The target is a head-tail adaptor protein from Alphaproteobacteria. A nanobody is modelled against a site formed by its beta strands and the neighboring loops, where hydrophobic side chains lie among polar and charged ones. All structures and changes in binding described here are computationally predicted, not measured.

Target sequence: MAVLTMTMMKAGAMRHQITLERMTETVQPSGAVTQIWASYATPRAEVVQQELTDYLSGAGEGTTGTIAFRLWYVPNVSTADRITYNGATYAISGVLEIANGRGLEIRAVTQ

Starting nanobody: QVQLVESGGGLVQPGRSLRLSCAASGYSIRLANMAWYRQAPGKQRELVASITSRVSTKYADSVKGRFTISRDNGKNTVYLQMNSLKPEDTAVYYCNVIGFDYWGQGTQVTVSS

Computed backbone of the complex, before any changes:
């Protein structure tokens, strides 16, 4: 039987700064469309899970990493967004609302 | 941790319908993308249907036109309406929060004369 653990928001554990980014399109004066990733929030977050998995494939070695963040609520976060943290970019793989809507847990994978 | 409980499976005759439910607890699924998978004996688990937080849906080719995924965020529940069931739909059905890799016990669907 799985034990359900209540998610707690701990302000003192939110020591890491992350950057939430969203892709936007800009039409240049030439008429060309440029796709730009732009920051829309730089919240502080707790890193609650970080896993790196090495694997061997037929062509060689690879590294897959997952990371999870807990942060106070930021509106409109979705899996179309990405996170920059410690110089690395992560694709958001999942978003859960926690603490009765006061916070988010975001799961992301290395790009 | 999200806890997911699937229900609504059973034994039915071909051509009949079932509605599966996936009740989530611990967290709200309002912002989550959700999926149904199935696994028949001796086969790999396969994606059946998915639904995004914005209610965009995708389906496996084998179930298009017969199955409908839906969500009710107020009840923290995802549904799979399965119509025109065929023997090849026989499997254990699991729901999943995409990106979080949580799996419940599943619910058995058996389609047999």
């Amino acid at each position: 039987m799985a034990v359900l653990t209540m998610t707690m928001m701990k302000a003192g554990a939110m020591r890491h700064q992350i950057t939430l980014e969203r892709m936007t399109e800009t039409v240049q004066p030439s008429g060309a469309v440029t796709q730009i990733w732009a920051s829309y929030a730089t919240p502080r977050a707790e890193v609650v899970q970080q896993e790196l998995t090495d694997y061997l494939s037929g062509a060689g070695e690879g590294t897959t990493g997952t990371i999870a963040f807990r942060l106070w609520y930021v509106p409109n976060v979705s899996t179309a967004d990405r996170i920059t943290y410690n110089g690395a970019t992560y694709a958001i793989s999942g978003v859960l609302e926690i603490a009765n809507g006061r916070g988010l847990e975001i799961r992301a994978v290395t790009q | 941790q999200v806890q997911l409980v699937e229900s609504g499976g059973g034994l039915v005759q071909p051509g009949r319908s079932l509605r599966l439910s996936c009740a989530a607890s611990g967290y709200s699924i309002r912002l989550a993308n959700m999926a149904w998978y199935r696994q028949a004996p001796g086969k790999q688990r396969e994606l059946v249907a998915s639904i995004t937080s914005r209610v965009s849906t995708k389906y496996a080719d084998s179930v298009k036109g017969r199955f409908t995924i839906s969500r009710d965020n107020g009840k923290n529940t995802v549904y799979l309406q399965m119509n025109s069931l065929k023997p090849e739909d026989t499997a254990v059905y699991y729901c999943n929060v995409i990106g979080f890799d949580y799996w419940g016990q599943g619910t058995q669907v058996t389609v047999s004369s």

Residues are numbered sequentially along each chain, not by an antibody scheme. The nanobody's CDR1 and CDR3 loops initially meet around the target strand running from S93 to I98. Each candidate is built from, and compared with, the baseline, meaning the best design so far.

## Candidate 1: R30->H + F100->Y

In CDR1, R30 forms a salt bridge with target E97 and a hydrogen bond to target Y73. In CDR3, F100 rests against target G94, V95, L96, E105 and R107. The candidate scores far below the baseline and has no reliable binding pose. Histidine probably cannot replace arginine's charge and reach, while tyrosine's hydroxyl may crowd the ring's site.

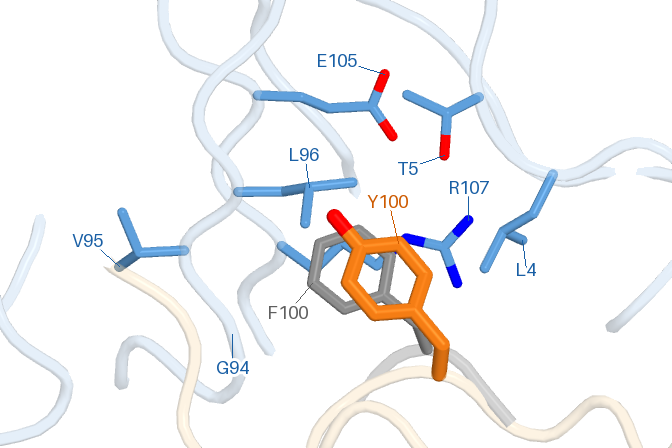
F100->Y near target G94, L96 and R107, with the old side chain gray, the new one orange and target residues blue. Dashes in these pictures mark polar contacts in a single prediction; the discussion ignores those that don't recur across predictions.

## Candidate 2: A32->L + F100->Y

A32 in CDR1 only grazes target V95 and L96, which F100 also contacts. The predicted loss is large, and the nanobody cannot be placed with confidence. Both substitutions add bulk beside the same strand, where room may be limited.

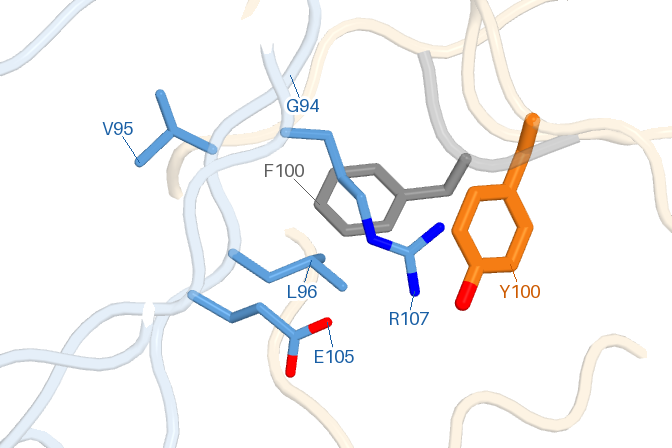
F100->Y overlaid on the earlier pose, beside target V95, L96 and E105.

## Candidate 3: L31->F + F100->L

Leucine and phenylalanine trade places: CDR1's L31 lies against target V95 and E97, and F100 covers target G94 to L96. The calculation strongly disfavors the swap, finding no dependable pose. Both positions stay hydrophobic, so shape appears to matter too.

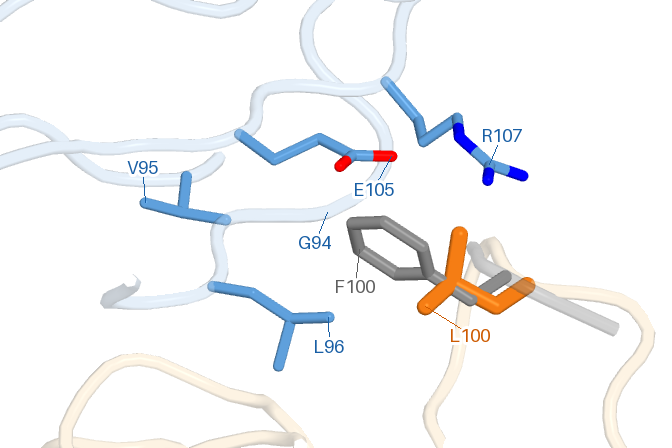
F100->L overlaid on the earlier pose, beside target G94, L96 and R107.

## Candidate 4: Y27->N + A32->M

Y27 in CDR1 hydrogen-bonds to target T7 and contacts T7, L96 and I98, while A32 brushes the target strand. A large predicted loss follows, with the binding geometry unresolved. Asparagine may give up the ring's packing, or methionine may be too long for its space.

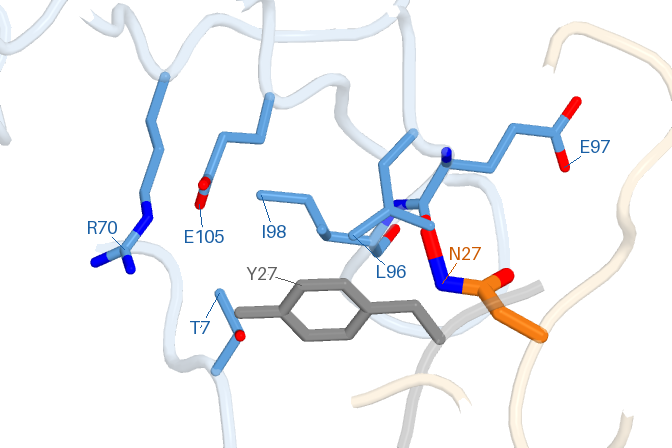
Y27->N near target T7, L96 and I98.

## Candidate 5: V97->I + F100->W

Two CDR3 residues grow: V97, which skims target L96, and F100, which sits firmly against it. This pair scores below the baseline. No trustworthy pose shows why, though tryptophan could overfill the space phenylalanine occupies.

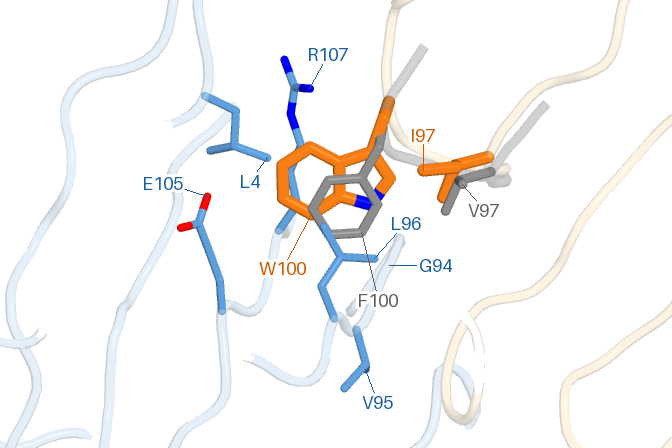
V97->I + F100->W near target G94, L96 and R107.

## Candidate 6: R30->N + L31->F

Both binder residues engage target E97, R30 through charge and L31 through packing. The result is a steep predicted loss and an uncertain placement. Neutral asparagine cannot keep the salt bridge, but phenylalanine at 31, shared with candidate 3, could also be responsible.

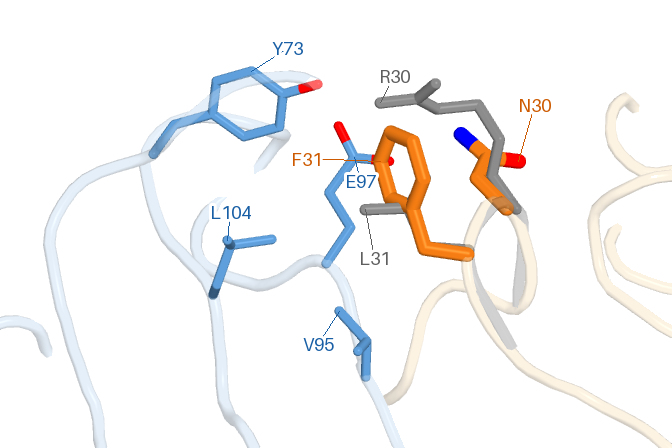
R30->N + L31->F overlaid on the earlier pose, beside target Y73, V95 and E97.

## Candidate 7: Y27->I + F100->Y

The binder's Y27 and F100 both contact target L96, and Y27 also bonds to target T7. The calculation disfavors the change and gives no convincing pose. Isoleucine lacks a hydrogen-bonding side chain, and suspicion of tyrosine at 100 grows, since it has now lost with three different partners.

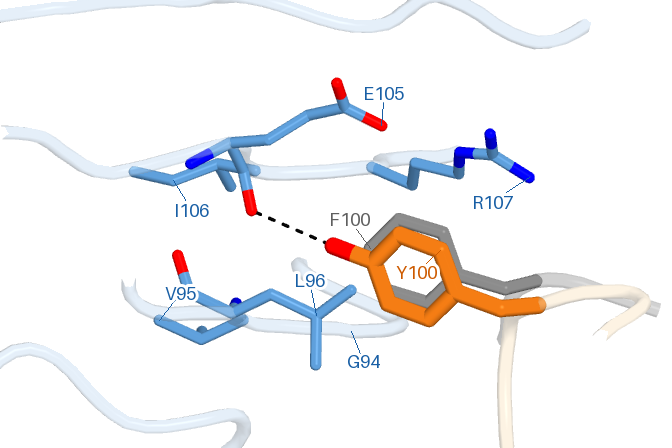
F100->Y near target L96, E105 and R107.

## Candidate 8: G99->A + D101->P

In CDR3, G99 lightly touches target S93, G94 and R107, and D101 has no lasting contact. This candidate scores above the baseline and replaces it.

Binder A99 now packs against target S93, P101 against target R107, and V97 against target L96, although binder N33 loses its hydrogen bond to target T79. Replacing glycine and adding proline both restrict a backbone, so together they may steady the loop around F100.

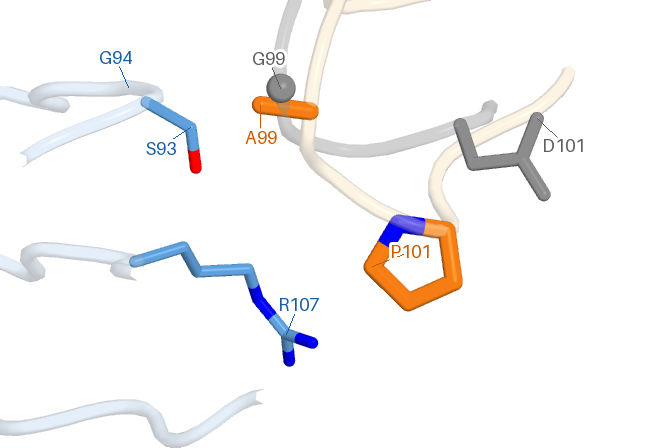
G99->A + D101->P near target S93, G94 and R107.

## Candidate 9: F100->H + Y102->H

Binder F100 retains its strand contacts in the baseline, while Y102 touches target L96 and hydrogen-bonds to target E105. The two histidines bring a large predicted loss, without a settled pose. Their smaller, more polar rings probably cover leucine poorly.

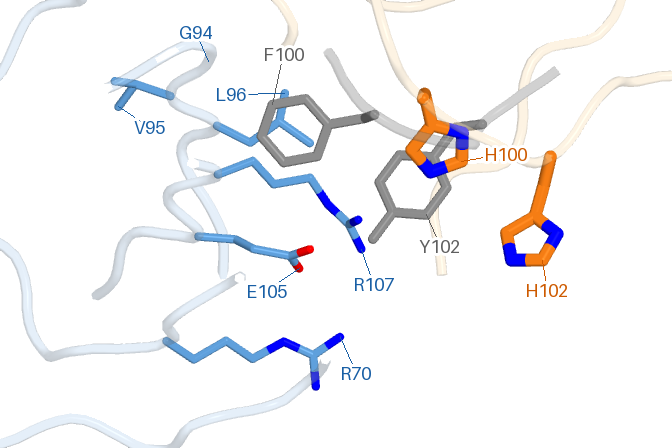
F100->H + Y102->H overlaid on the earlier pose, beside target L96, E105 and R107.

## Candidate 10: S28->N + L31->N

CDR1's S28 touches target E97 and bonds to it backbone to backbone, while L31 rests on target V95. The candidate scores below the baseline.

In a shifted pose, N28 keeps serine's contacts, and N31 exchanges packing for a hydrogen bond to target E97. Binder Y27 loses its baseline bond to target E105. The new polar contact apparently does not repay these losses.

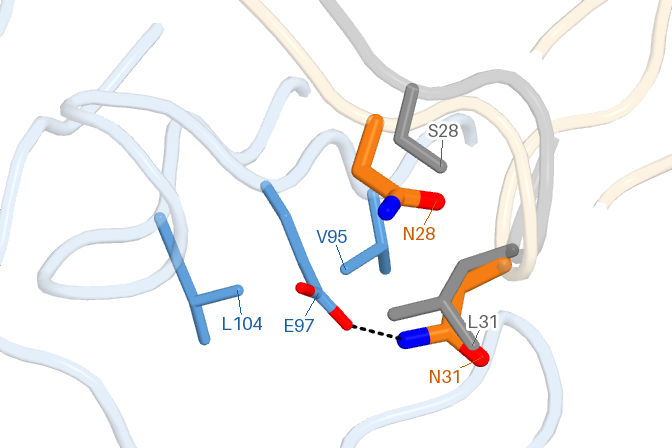
S28->N + L31->N near target V95, E97 and L104.

## Candidate 11: Y27->F + S28->Y

Binder Y27 contacts target L96 and I98 and bonds to E105, while binder S28 pairs with target E97. The calculation favors this candidate, making it the baseline.

The pose moves, leaving F27 against only target L96. Y28 keeps the backbone bond and extends its packing to target N100 and G101. That added loop coverage may outweigh what position 27 gives up, though neither substitution is tested alone.

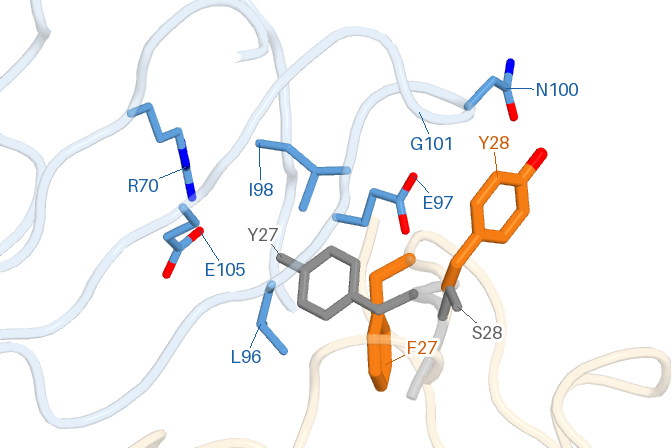
Y27->F + S28->Y near target L96, E97, N100 and G101.

## Candidate 12: F27->D + R54->N

Binder F27 leans on target L96, and R54 in CDR2 makes no steady contact. The predicted gain is large, and both substitutions enter the baseline.

The nanobody repositions so that D27 hydrogen-bonds to both the backbone and side chain of target T7 and nestles against M6, T7, L96 and I98. The binder's N-terminus joins in: Q1 bonds through its backbone to target T5 and T7, and V2 contacts target L96. In exchange, binder Y28 loses its backbone bond to target E97 and its contact with G101, and binder Y102 eases off target L96.

A short carboxylate can accept hydrogen bonds from both a backbone amide and a threonine hydroxyl, which plausibly anchors this arrangement. N54 still has no steady contact, but an indirect contribution is possible.

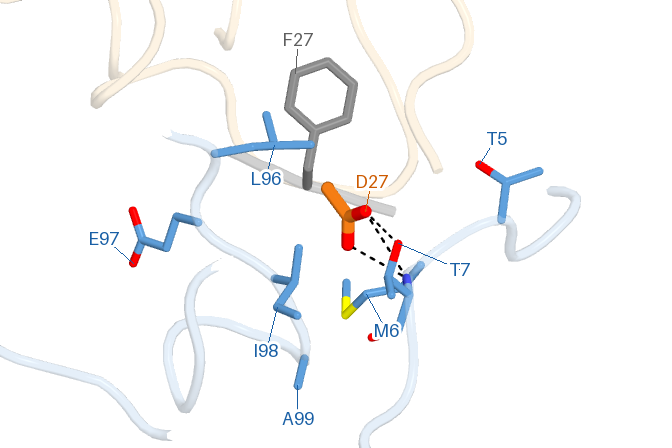
F27->D near target M6, T7, L96 and I98.

## Candidate 13: D27->Y + Y28->S

The starting residues replace D27, which bonds to target T7, and Y28, which touches target E97 and bonds to target N100. The reversal scores far below the baseline.

S28 restores the backbone bond to target E97, but Y27 packs only against target L96, and binder Q1 and V2 lose their bonds and packing. Regained strand contacts seem a poor trade for the hold on the target's N-terminal segment.

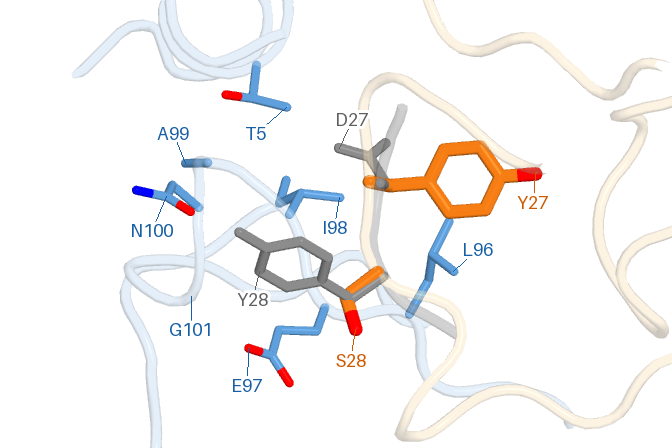
D27->Y + Y28->S near target L96, E97 and N100.

## Candidate 14: F100->L + Y102->L

Binder F100 spans target G94 to L96, E105 and R107, whereas Y102 now only skims target L96. The pair is heavily disfavored by the calculation, and no clear pose emerges. Losing the flat ring at 100 is the likelier cause, given its broader contact.

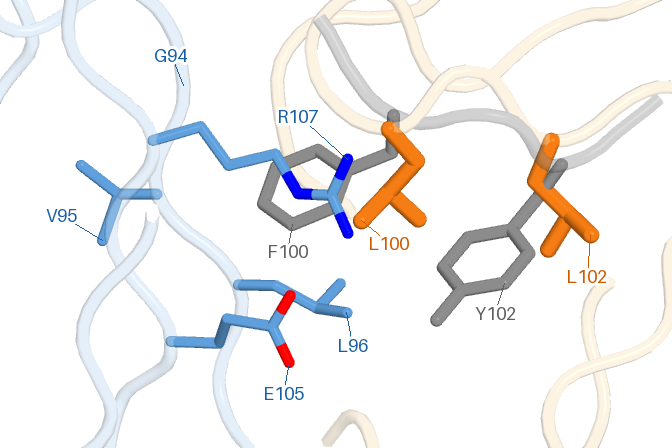
F100->L + Y102->L overlaid on the earlier pose, beside target G94, L96 and R107.

## Candidate 15: G26->N + D27->L

CDR1's G26 brushes target T5 and M6, next to D27's bonds with target T7. Here the calculation gives a large loss.

Both new residues make only glancing contact, and the Q1 bonds and V2 packing of the binder disappear. Leucine resembles aspartate in shape but its side chain cannot accept hydrogen bonds, suggesting that polarity matters here. Losing glycine's flexibility may add to the cost.

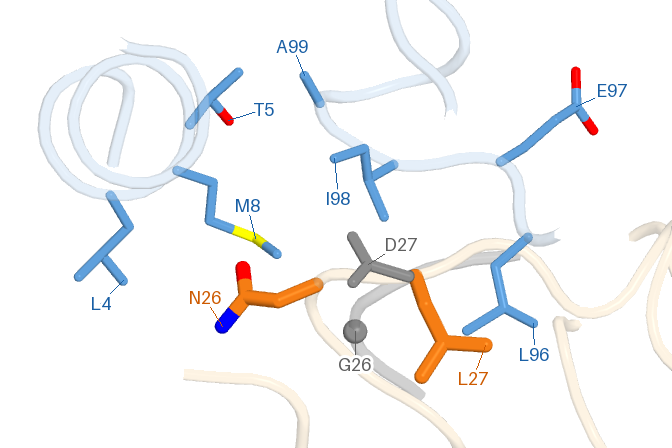
G26->N + D27->L near target L4, M8, L96 and I98.

## Candidate 16: D27->W + A99->Y

Aromatic rings replace binder D27, beside target T7, and binder A99, against target S93. The outcome is a predicted loss.

As the pose shifts, Y99 contacts target Y55 and S93 and bonds through its backbone to target R107. Binder G26 and Y28 gain backbone bonds too. Yet W27 packs only against target L96, and binder Q1 and V2 lose their hold, which probably costs more than the additions supply.

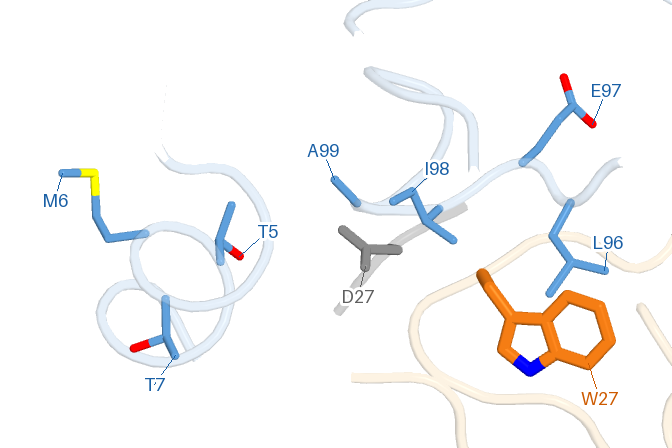
D27->W near target T7, L96 and I98.

## Candidate 17: G26->M + P101->W

Both binder residues touch lightly in the baseline, G26 at target T5 and M6, and P101 at target R107. The candidate scores far below it.

M26 packs against target L4 and T5, while W101 finds no steady partner. Although unchanged, binder D27 loses its contact with target M6 and its bond to the T7 backbone. Methionine may displace its neighbor, and removing proline may loosen CDR3.

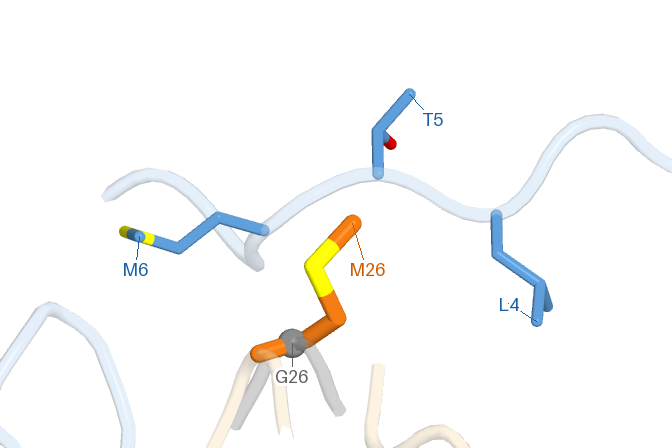
G26->M near target L4, T5 and M6.

## Candidate 18: D27->Y + A99->G

Binder D27, bonded to target T7, and binder A99, resting on target S93, revert to their starting residues. The calculation strongly disfavors this combination.

Y27 contacts target L96 and I98 and bonds to target E105 instead of T7, while G99 only grazes target S93 and R107. Binder Q1 also loses its bond to target T7. Releasing that threonine is again a likely cost, perhaps compounded by a more flexible CDR3.

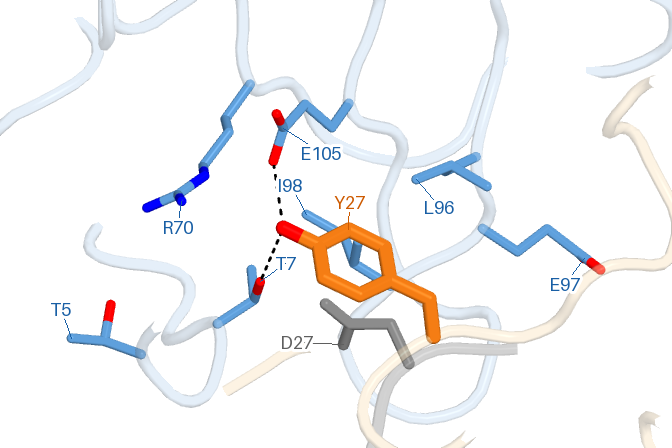
D27->Y near target T7, L96, I98 and E105.

## The overall best design

Candidate 12 is the best design and scores far above the start. It carries Y27->D + S28->Y + R54->N + G99->A + D101->P, and its interface is predicted with confidence.

Final nanobody: QVQLVESGGGLVQPGRSLRLSCAASGDYIRLANMAWYRQAPGKQRELVASITSNVSTKYADSVKGRFTISRDNGKNTVYLQMNSLKPEDTAVYYCNVIAFPYWGQGTQVTVSS

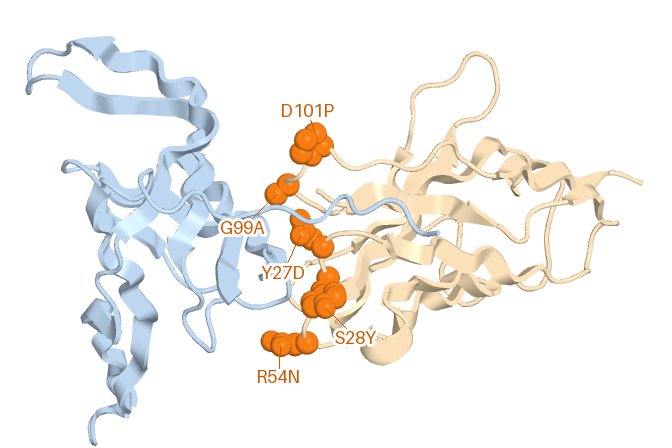
The final complex, with the target pale blue, the binder pale orange and side chains that differ from the start as orange spheres.

The predictions favor a binder that covers the target strand around L96 while also holding the target's T5 to T7 segment. In CDR1, that means aspartate at 27 to bond with target T7, glycine beside it at 26, and tyrosine at 28 to reach target N100. Binder R30 supplies a positive charge for target E97, L31 gives aliphatic cover to target V95, and the small A32 pairs with that valine's backbone. Framework Q1 and V2 extend the interface.

In CDR3, the predictions favor phenylalanine at 100, flanked by alanine and proline. Every candidate replacing it loses a reliable pose, although each carries a second substitution. With the same caution, the calculations argue against bulk at binder positions 26 and 32, removing the charge at 30, aromatic or polar replacements at 31, and exchanging aspartate at 27 for a hydrophobic or aromatic residue, even when new contacts appear elsewhere.